# Side-chain edits to a minibinder for a Cylindrotheca closterium protein

The target is a peptidase A2 domain-containing protein from the diatom Cylindrotheca closterium, and the sequence used may cover only one domain. Its binding site includes an exposed strand, the loop that follows, and a helix with a hydrophobic face.

Target sequence: MSTPVLHIRIQEKLGTPKCKTIRALLDSGTSSTILDLRHAKKLRVKRASTTSWATAAGTFETSQRAKVCMQLPQLSESLTIDTDVHLAKSISPRYDMIIGRDLMRELGIKMDFEYDMIEYQNLSIPMTDINELDALNDLQFITGIKEPKSTAEAVERVSKILDAKYAPVL

Starting design, a 68-residue minibinder: MSEGERAMYLLNIPNAPDSVNLDEFEKGLEKLAEKYGRPPRVKRLAPNVFRMFLKDGSILDVVIRFVQ

Co-folded model of the target and the binder:
């Protein structure tokens, strides 16, 4: 069964250009967004009321929050989000962040379990097969600059991606 | 290239008659997979989503989006 995961680029320190890529689980059963505390080392952390969360990734307690700046390149090359998140220790070996209903509602993210797709505006992003989660370490995003006008041109665009990936080795 | 690498290629197509036929596109990807792929080569995950399984163990997901 495929899992609704997005790759998120998050600023290591708010207001600076250095980012890292983390894995976020979309969870409509969670009202708020939670970040693993290990990713908040250079963030300004504030105390908050202790809250317990039962999520698809497990049960967590949070007593801290931080403001984060993040990008979602799978949804848009230019989308930048400033938001407050709860902080939890040890979310999961597979996920760094739980994106809850707050952020999904704000962004208009939908999940289509008939076809296992994450939907955003007119974009469809496939959910990750849970048996392939270890394969997400090198996820790359490629967007075409010009729209192909025929089936043959569309196939050629893919051929060029594949050639670039393999041809330099020969 | 590490095994298990996954890439996503978002391909925007004009929403116009006869611009791109998705069944013929799938056949084109299957032909590319003769050179670059390994079984199962191409799997259609949705009407507009095609997964290519590549020889080095990596995956290329091609997502077609019809745009105005």
């Amino acid at each position: 069964m495929s899992t609704p995961v997005l790759h998120i680029r998050i600023q290591e320190k708010l207001g600076t250009p250095k980012c890292k890529t983390i894995r976020a689980l979309l969870d409509s059963g969670t009202s708020s967004t939670i970040l693993d505390l290990r990713h908040a080392k250079k963030l300004r952390v504030k105390r908050a009321s202790t809250t317990s969360w039962a999520t698809a990734a497990g049960t967590f307690e949070t007593s801290q929050r931080a403001k984060v700046c993040m990008q979602l390149p799978q949804l848009s090359e230019s989308l930048t989000i400033d938001t407050d998140v709860h902080l939890a220790k040890s979310i999961s070996p597979r996920y760094d962040m739980i994106i809850g209903r707050d952020l999904m509602r704000e962004l208009g993210i939908k999940m289509d379990f008939e076809y296992d797709m994450i939907e955003y505006q007119n974009l469809s992003i496939p959910m990750t097969d849970i048996n392939e989660l270890d394969a997400l370490n090198d996820l790359q995003f490629i967007t075409g600059i010009k729209e192909p006008k025929s089936t043959a041109e569309a196939v050629e665009r893919v051929s060029k991606i594949l050639d670039a990936k393999y041809a330099p080795v020969l | 290239m590490s095994e298990g690498e996954r890439a996503m290629y978002l391909l925007n197509i004009p929403n116009a008659p006869d611009s791109v036929n998705l069944d013929e596109f799938e056949k084109g990807l299957e032909k590319l997979a003769e050179k670059y792929g390994r079984p199962p080569r191409v799997k259609r995950l949705a009407p507009n989503v095609f997964r290519m399984f590549l020889k080095d163990g990596s995956i290329l997901d091609v997502v077609i989006r019809f745009v105005q």

The binder's first strand initially pairs with the backbone of target Q140 and I142, while binder F25, L29 and L32 meet the target helix around V158. All structures and outcomes described here come from computation, not measurement. Each variant is built on the best design so far and compared with it, and its edits are dropped unless stated otherwise.

## A7P

Binder A7, in the loop before the first strand, rests against target Q140. Proline here is predicted to be advantageous, and the edit is kept. P7 only grazes target D138, but the binder repositions: its M8 gives up a backbone hydrogen bond to target I142 and settles against L136 and L139. Proline restricts the backbone and cannot donate a hydrogen bond, so it may favor this different strand alignment.

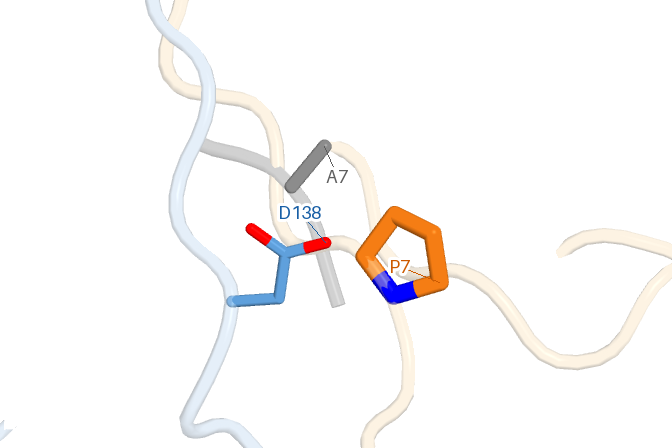
A7P near target D138, with the old binder laid onto the new pose, the old side chain gray, the new one orange and target residues blue. Here and below, any dashes link polar atoms that lie close in one sampled model; a bond that most other predictions lack is treated as absent in the text.

## I13M, P14D, V20A and L29F

Binder I13 touches target P148, and P14 lies along G144, K146 and E147. Binder V20 meets target P148 and T151, while L29 meets V158. Together the edits are predicted to be severely damaging, leaving no reliable placement of the binder. An aspartate near target E147 could be repelled, and phenylalanine could crowd the helix, but no single cause can be separated out.

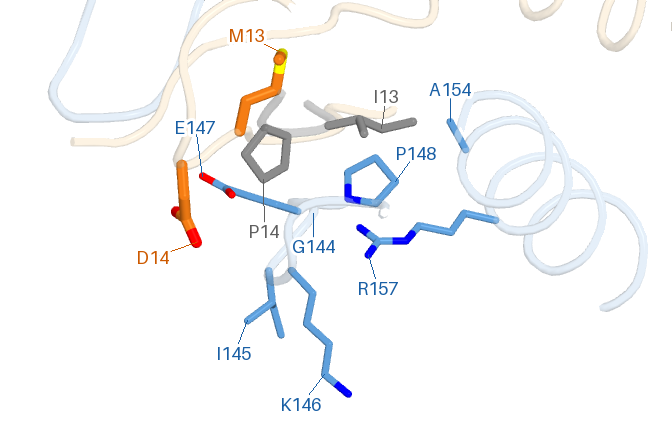
I13M and P14D laid onto the earlier design's pose, beside target G144 to P148, A154 and R157.

## E24M

In the binder's helix, E24 leans on target T151. The prediction for methionine is damaging, and the binding arrangement becomes uncertain. Glutamate may suit this spot because it offers carbon atoms for contact while keeping a water-friendly tip, although the original contact alone does not explain the loss.

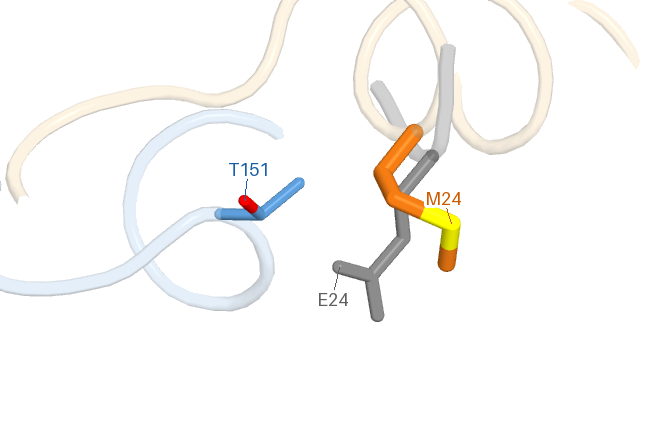
E24M laid onto the earlier design's pose, near target T151.

## M8K

Binder M8, in the first strand, contacts target L136 and L139 and forms backbone hydrogen bonds with D138 and Q140. Lysine is predicted to be advantageous and joins P7 in the best design so far. K8 retains the backbone bonds and the L139 contact while adding a salt bridge to target E132. Its long carbon chain probably stands in for methionine while its charged end reaches the acid.

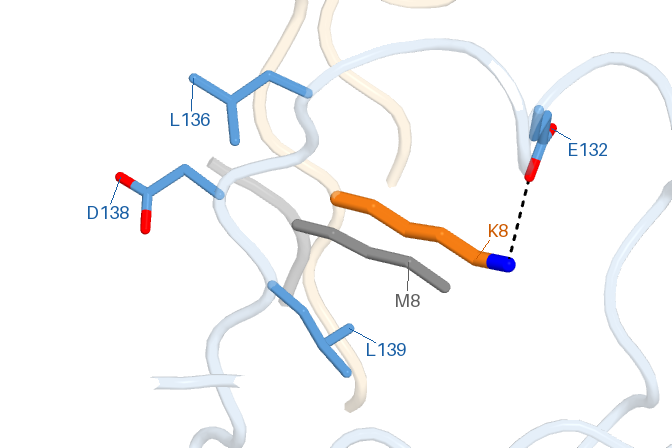
M8K with target E132, L136, D138 and L139.

## P14R

Binder P14 now lies along the target loop at I145, K146 and E147. Replacing it with arginine is predicted to be damaging. R14 contacts target N122 instead, and binder L11 and I13 lose their contacts with V158 and A154 on the target helix. A long, charged side chain seems a poor substitute for a compact nonpolar one against this loop.

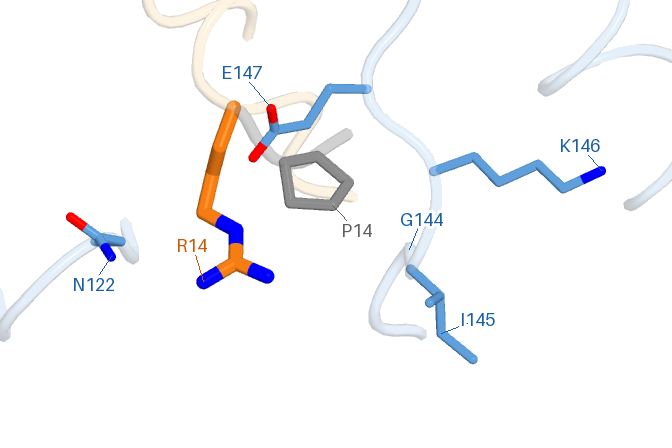
P14R with target N122 and G144 to E147.

## K8Q

Binder K8 holds the salt bridge to target E132, touches L139 and pairs with the backbone of D138 and Q140. Glutamine is predicted to be a damaging replacement. Q8 merely brushes Q140, and backbone bonds gained between binder N12 and target I142 and G144 apparently fail to compensate. In this strand alignment, the positive charge probably helps secure the start of the strand.

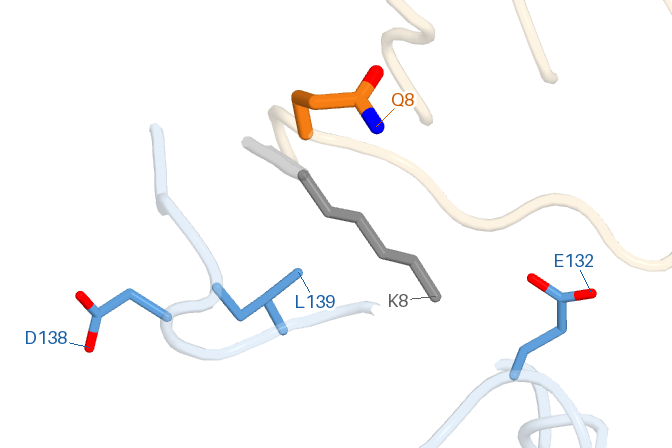
K8Q with target E132, D138 and L139.

## N12L

Binder N12, in the first strand, has only glancing contact with target L123, I142 and I145. Leucine is predicted to be tolerated, with essentially no change, and the best design so far retains asparagine. L12 skims the same residues. Added hydrophobicity presumably brings little when the side chain is not positioned to be buried.

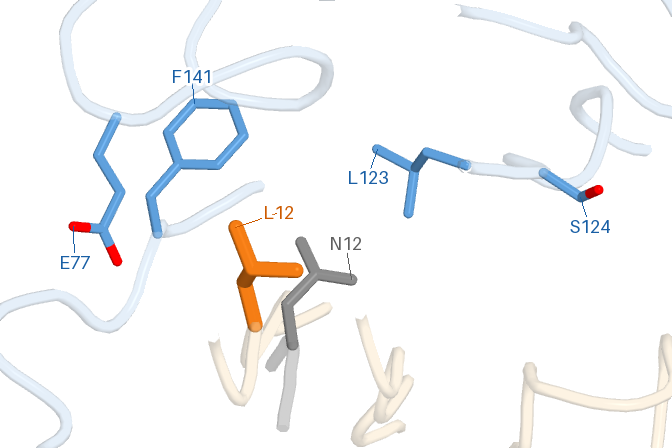
N12L with target E77, L123, S124 and F141.

## R6H, L29W, L32K and V62I

Binder R6 has no lasting partner on the target. Binder L29 and V62 both touch target V158, and L32 lies against V155, V158, S159 and L162. This combination is predicted to be highly damaging, and no dependable complex emerges. Burying a lysine and fitting a tryptophan against the hydrophobic helix face are both plausible costs, though neither is tested alone.

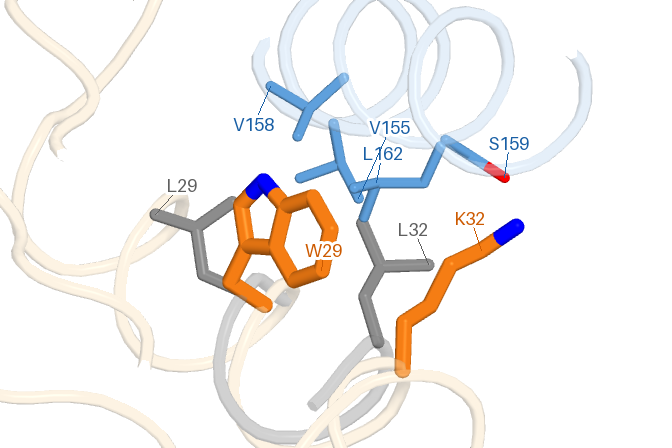
L32K and L29W laid onto the earlier design's pose, facing target V155, V158, S159 and L162.

## R6E, Y9N, P47H and V62P

The binder's loop residues R6 and P47 make no persistent target contact. Its Y9 meets target Q140, I142 and K165, and its V62 meets V158. The predicted effect is severely damaging, with the binder's position unresolved. Asparagine removes a broad aromatic surface, and proline within the fourth strand could disrupt the binder's own sheet, but their contributions cannot be told apart.

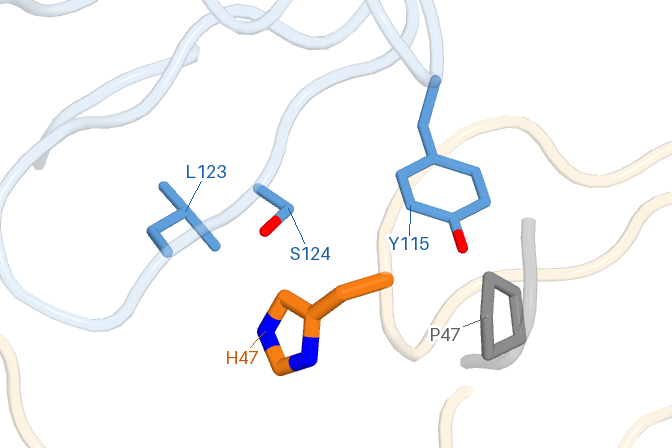
P47H laid onto the earlier design's pose, near target Y115, L123 and S124.

## I13V

Binder I13, in the first strand, contacts both target P148 and A154. Valine, one carbon shorter, is predicted to be strongly damaging. V13 still reaches P148 but not A154, the binder moves, and its K8 loses both the L139 contact and the backbone bond to Q140. The extra reach of isoleucine may hold the whole strand in place.

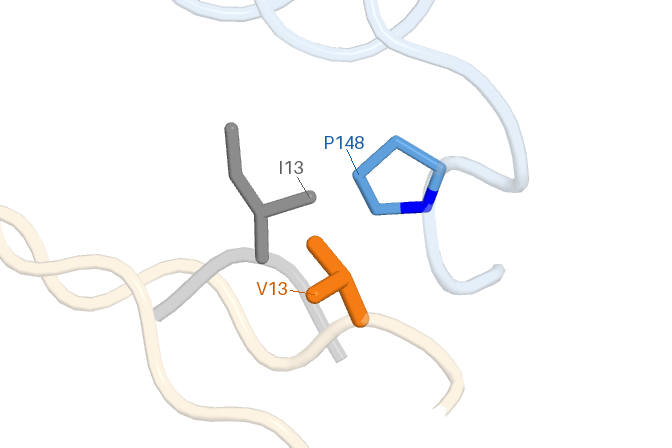
I13V near target P148, with the old binder laid onto the new pose.

## L29Y

From the binder's helix, L29 touches target V158. Tyrosine is predicted to be very damaging, and the model no longer settles on a bound arrangement. A rigid ring with a polar hydroxyl probably fits badly between the helices. The earlier variants carrying phenylalanine or tryptophan here agree with a size limit, although both included other edits.

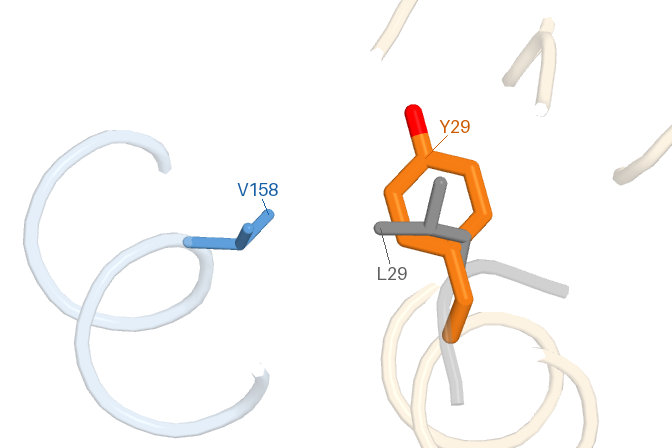
L29Y beside target V158.

## K35R

Binder K35, also in the helix, lightly brushes target D163 and L170. Arginine preserves the charge, yet is predicted to be damaging. R35 finds no consistent partner, and neighboring binder Y36 loses its contact with target L170. Binder R65 gains a salt bridge to target E119, so these scattered changes offer no clear explanation.

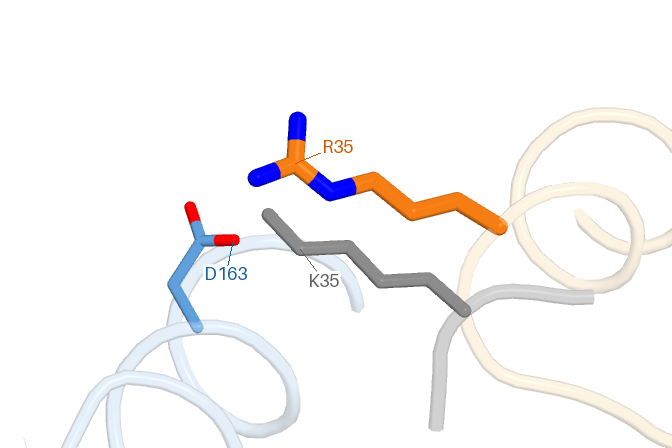
K35R near target D163.

## D61L

Binder D61 sits in the fourth strand without a regular target contact. A leucine there is predicted to be damaging. L61 also finds no partner, while binder L11, I13 and N15 lose contact with target I145, A154 and E147, respectively. The cost may be indirect, arising from a hydrophobic group left where a polar one suits the binder's surface.

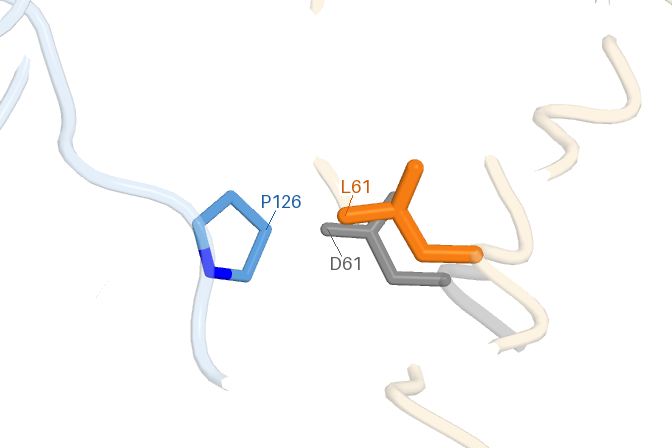
D61L near target P126.

## D61E

The same binder aspartate, which does not engage the target, is lengthened to glutamate. This edit is predicted to be tolerated, bringing no real change, and D61 stays. E61 remains free of the target, and binder K8 adds a contact with target L136. Alongside the leucine result, this suggests that acidic or polar character matters more here than length.

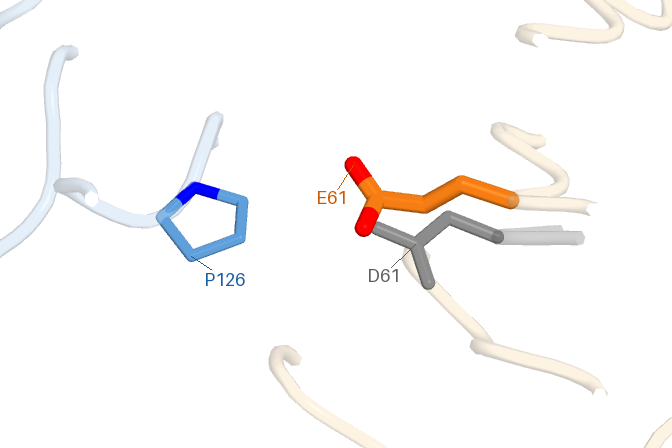
D61E near target P126.

## L10Y, N21H, D61T and Q68E

Binder L10 touches target F141 and pairs with the backbone of Q140 and I142, while N21 hydrogen-bonds through its backbone to T151. Binder D61 has no stable contact, and Q68 grazes target N122. The set is predicted to be heavily damaging and yields no trustworthy binding geometry. Tyrosine might crowd the paired strands, but any of the edits could contribute.

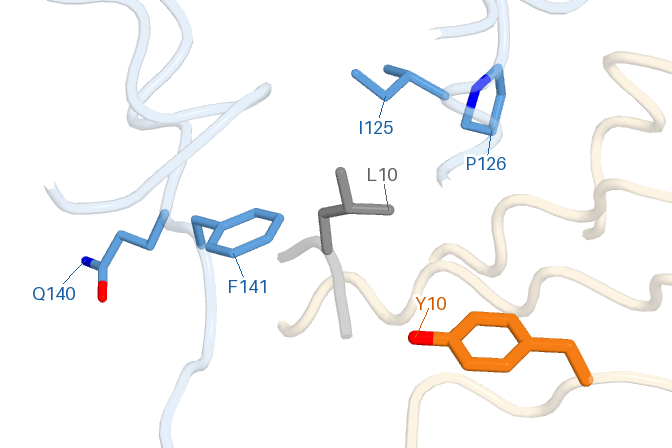
L10Y laid onto the earlier design's pose, near target I125, P126, Q140 and F141.

## S19A

In the loop preceding the binder's helix, S19 makes faint contact with target K149 and T151. Removing its hydroxyl is predicted to be damaging. A19 gains a backbone hydrogen bond with T151, but binder Y9, I13 and N15 lose contact with target I142, A154 and E147, respectively. Serine may help shape the loop that positions the first strand.

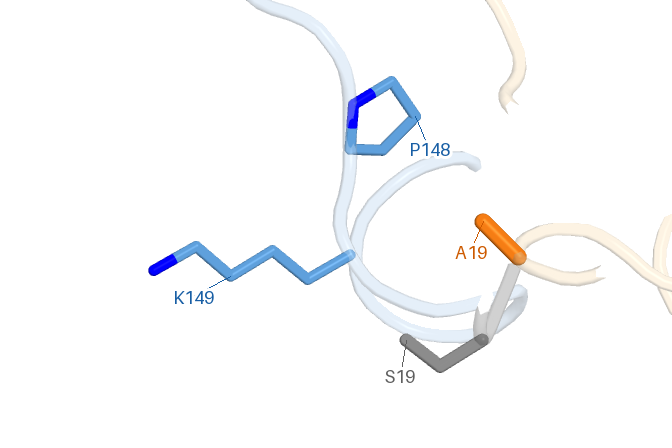
S19A near target P148 and K149.

## R51G

Binder R51, in the third strand, forms a salt bridge with target E132. The prediction for glycine is severely damaging, with no convincing complex. The edit removes the charged partner and puts a very flexible residue into a sheet, so both the interface and the binder's fold may suffer.

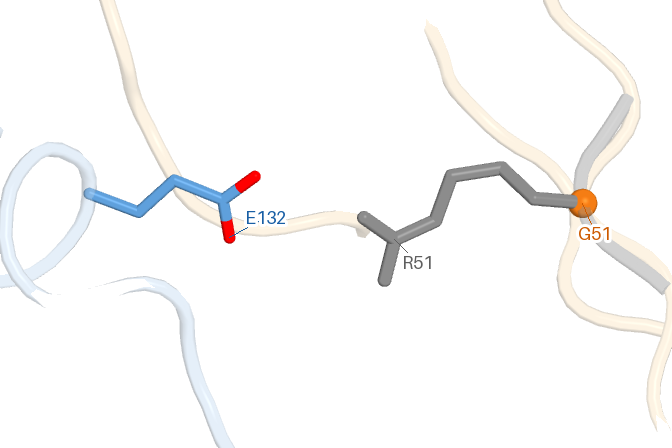
R51G laid onto the earlier design's pose, near target E132.

## R6K, K8Q, N12L and P14I

Binder R6 lacks a lasting contact, while K8 bridges to target E132, touches L139 and pairs with D138 and Q140. Binder N12 skims target L123, I142 and I145, and P14 lies along I145 to E147. Together these edits are predicted to be strongly advantageous, and all are carried forward.

The binder repositions, with K6 touching target N137 and Q8 hydrogen-bonding to D138 and K165. Binder L12 now nestles against target I142, I145 and V158, and I14 against I145 and P148. Binder Y9 takes over the backbone pairing with D138 and Q140, indicating that the strand has slid by one residue.

Because successive side chains in a strand point to opposite sides, such a slide changes the surface each one meets. This may explain why K8Q, predicted to be damaging alone, and N12L, neutral alone, fit here. No single edit can take the credit.

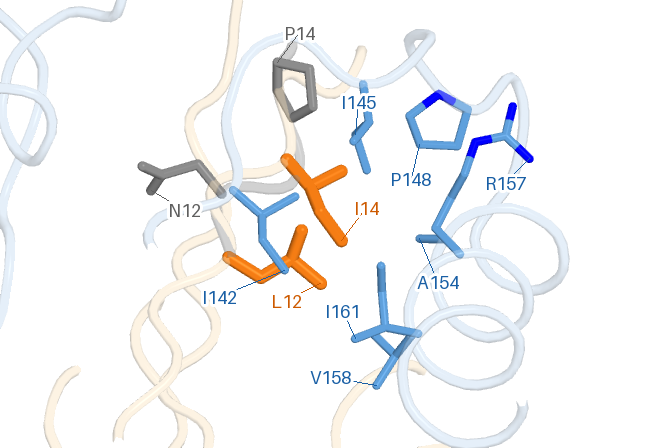
N12L and P14I with target I142, I145, P148, A154, R157, V158 and I161.

## L45P

Binder L45, in the second strand, rests on target P126. Proline is predicted to be markedly damaging, with a large loss. P45 touches target M117 instead, and binder L12 and I14 lose their contacts with V158 and I145, respectively. Proline probably distorts the strand, with effects that spread across the interface.

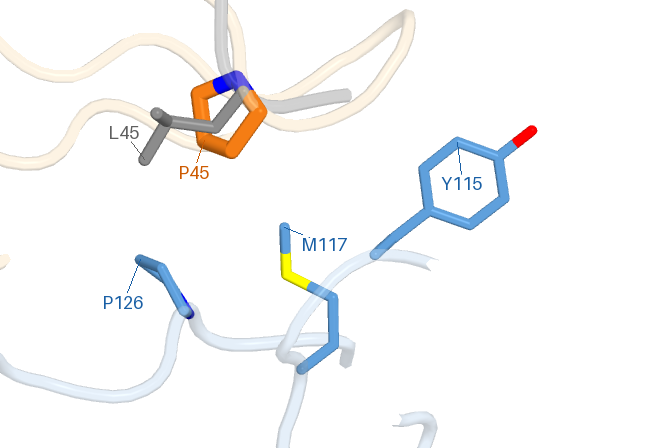
L45P with target Y115, M117 and P126.

## The final design

The best design overall differs from the start by R6K, A7P, M8Q, N12L and P14I, with position 8 having passed through lysine. It is predicted to be far better than the starting design, and its interface is modelled with confidence.

Final sequence: MSEGEKPQYLLLIINAPDSVNLDEFEKGLEKLAEKYGRPPRVKRLAPNVFRMFLKDGSILDVVIRFVQ

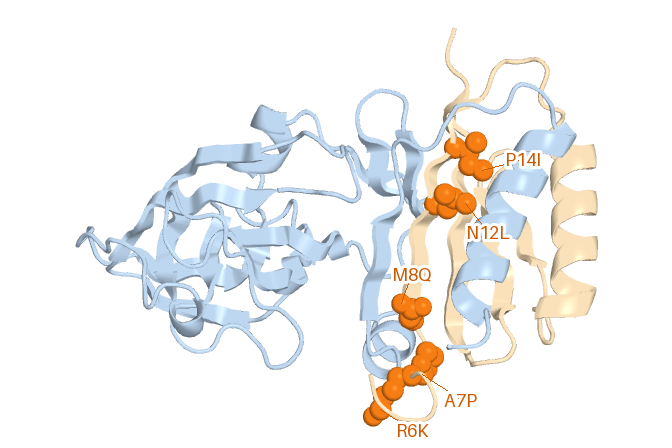
The whole final complex, with the target pale blue, the binder pale orange and side chains that differ from the start as orange spheres.

## What this target wants from a binder

The predictions favor a strand that pairs with target N137 to I142, using the backbone of binder P7, Y9, L11 and I13. In the final alignment, aromatic Y9 covers target L133, L136, L139 and F141, and L11 meets I125 and F141. Branched hydrophobic side chains at binder positions 12 and 14 fill the surface around target I142, I145 and P148. The choice at position 8 depends on alignment: lysine when it can reach target E132, glutamine when it faces D138 and K165.

They also favor hydrophobic cover for target V155, V158 and L162, supplied by binder F25, L29, L32, M52, L54, L60 and V62. Polar groups finish the edges, with binder Y36 bonding to target D163, D56 to K165 and Y166, and R51 to the backbone of M127. Binder L45 and V49 add nonpolar contact with target P126.

The predictions disfavor tyrosine at binder position 29, proline at 45 and glycine at 51. In the earlier alignment they also disfavor shortening I13, placing arginine at 14 or 35, and making S19, E24 or D61 nonpolar. Since an edit's effect can change when the strand slides, these preferences are most dependable in the alignment where they were found.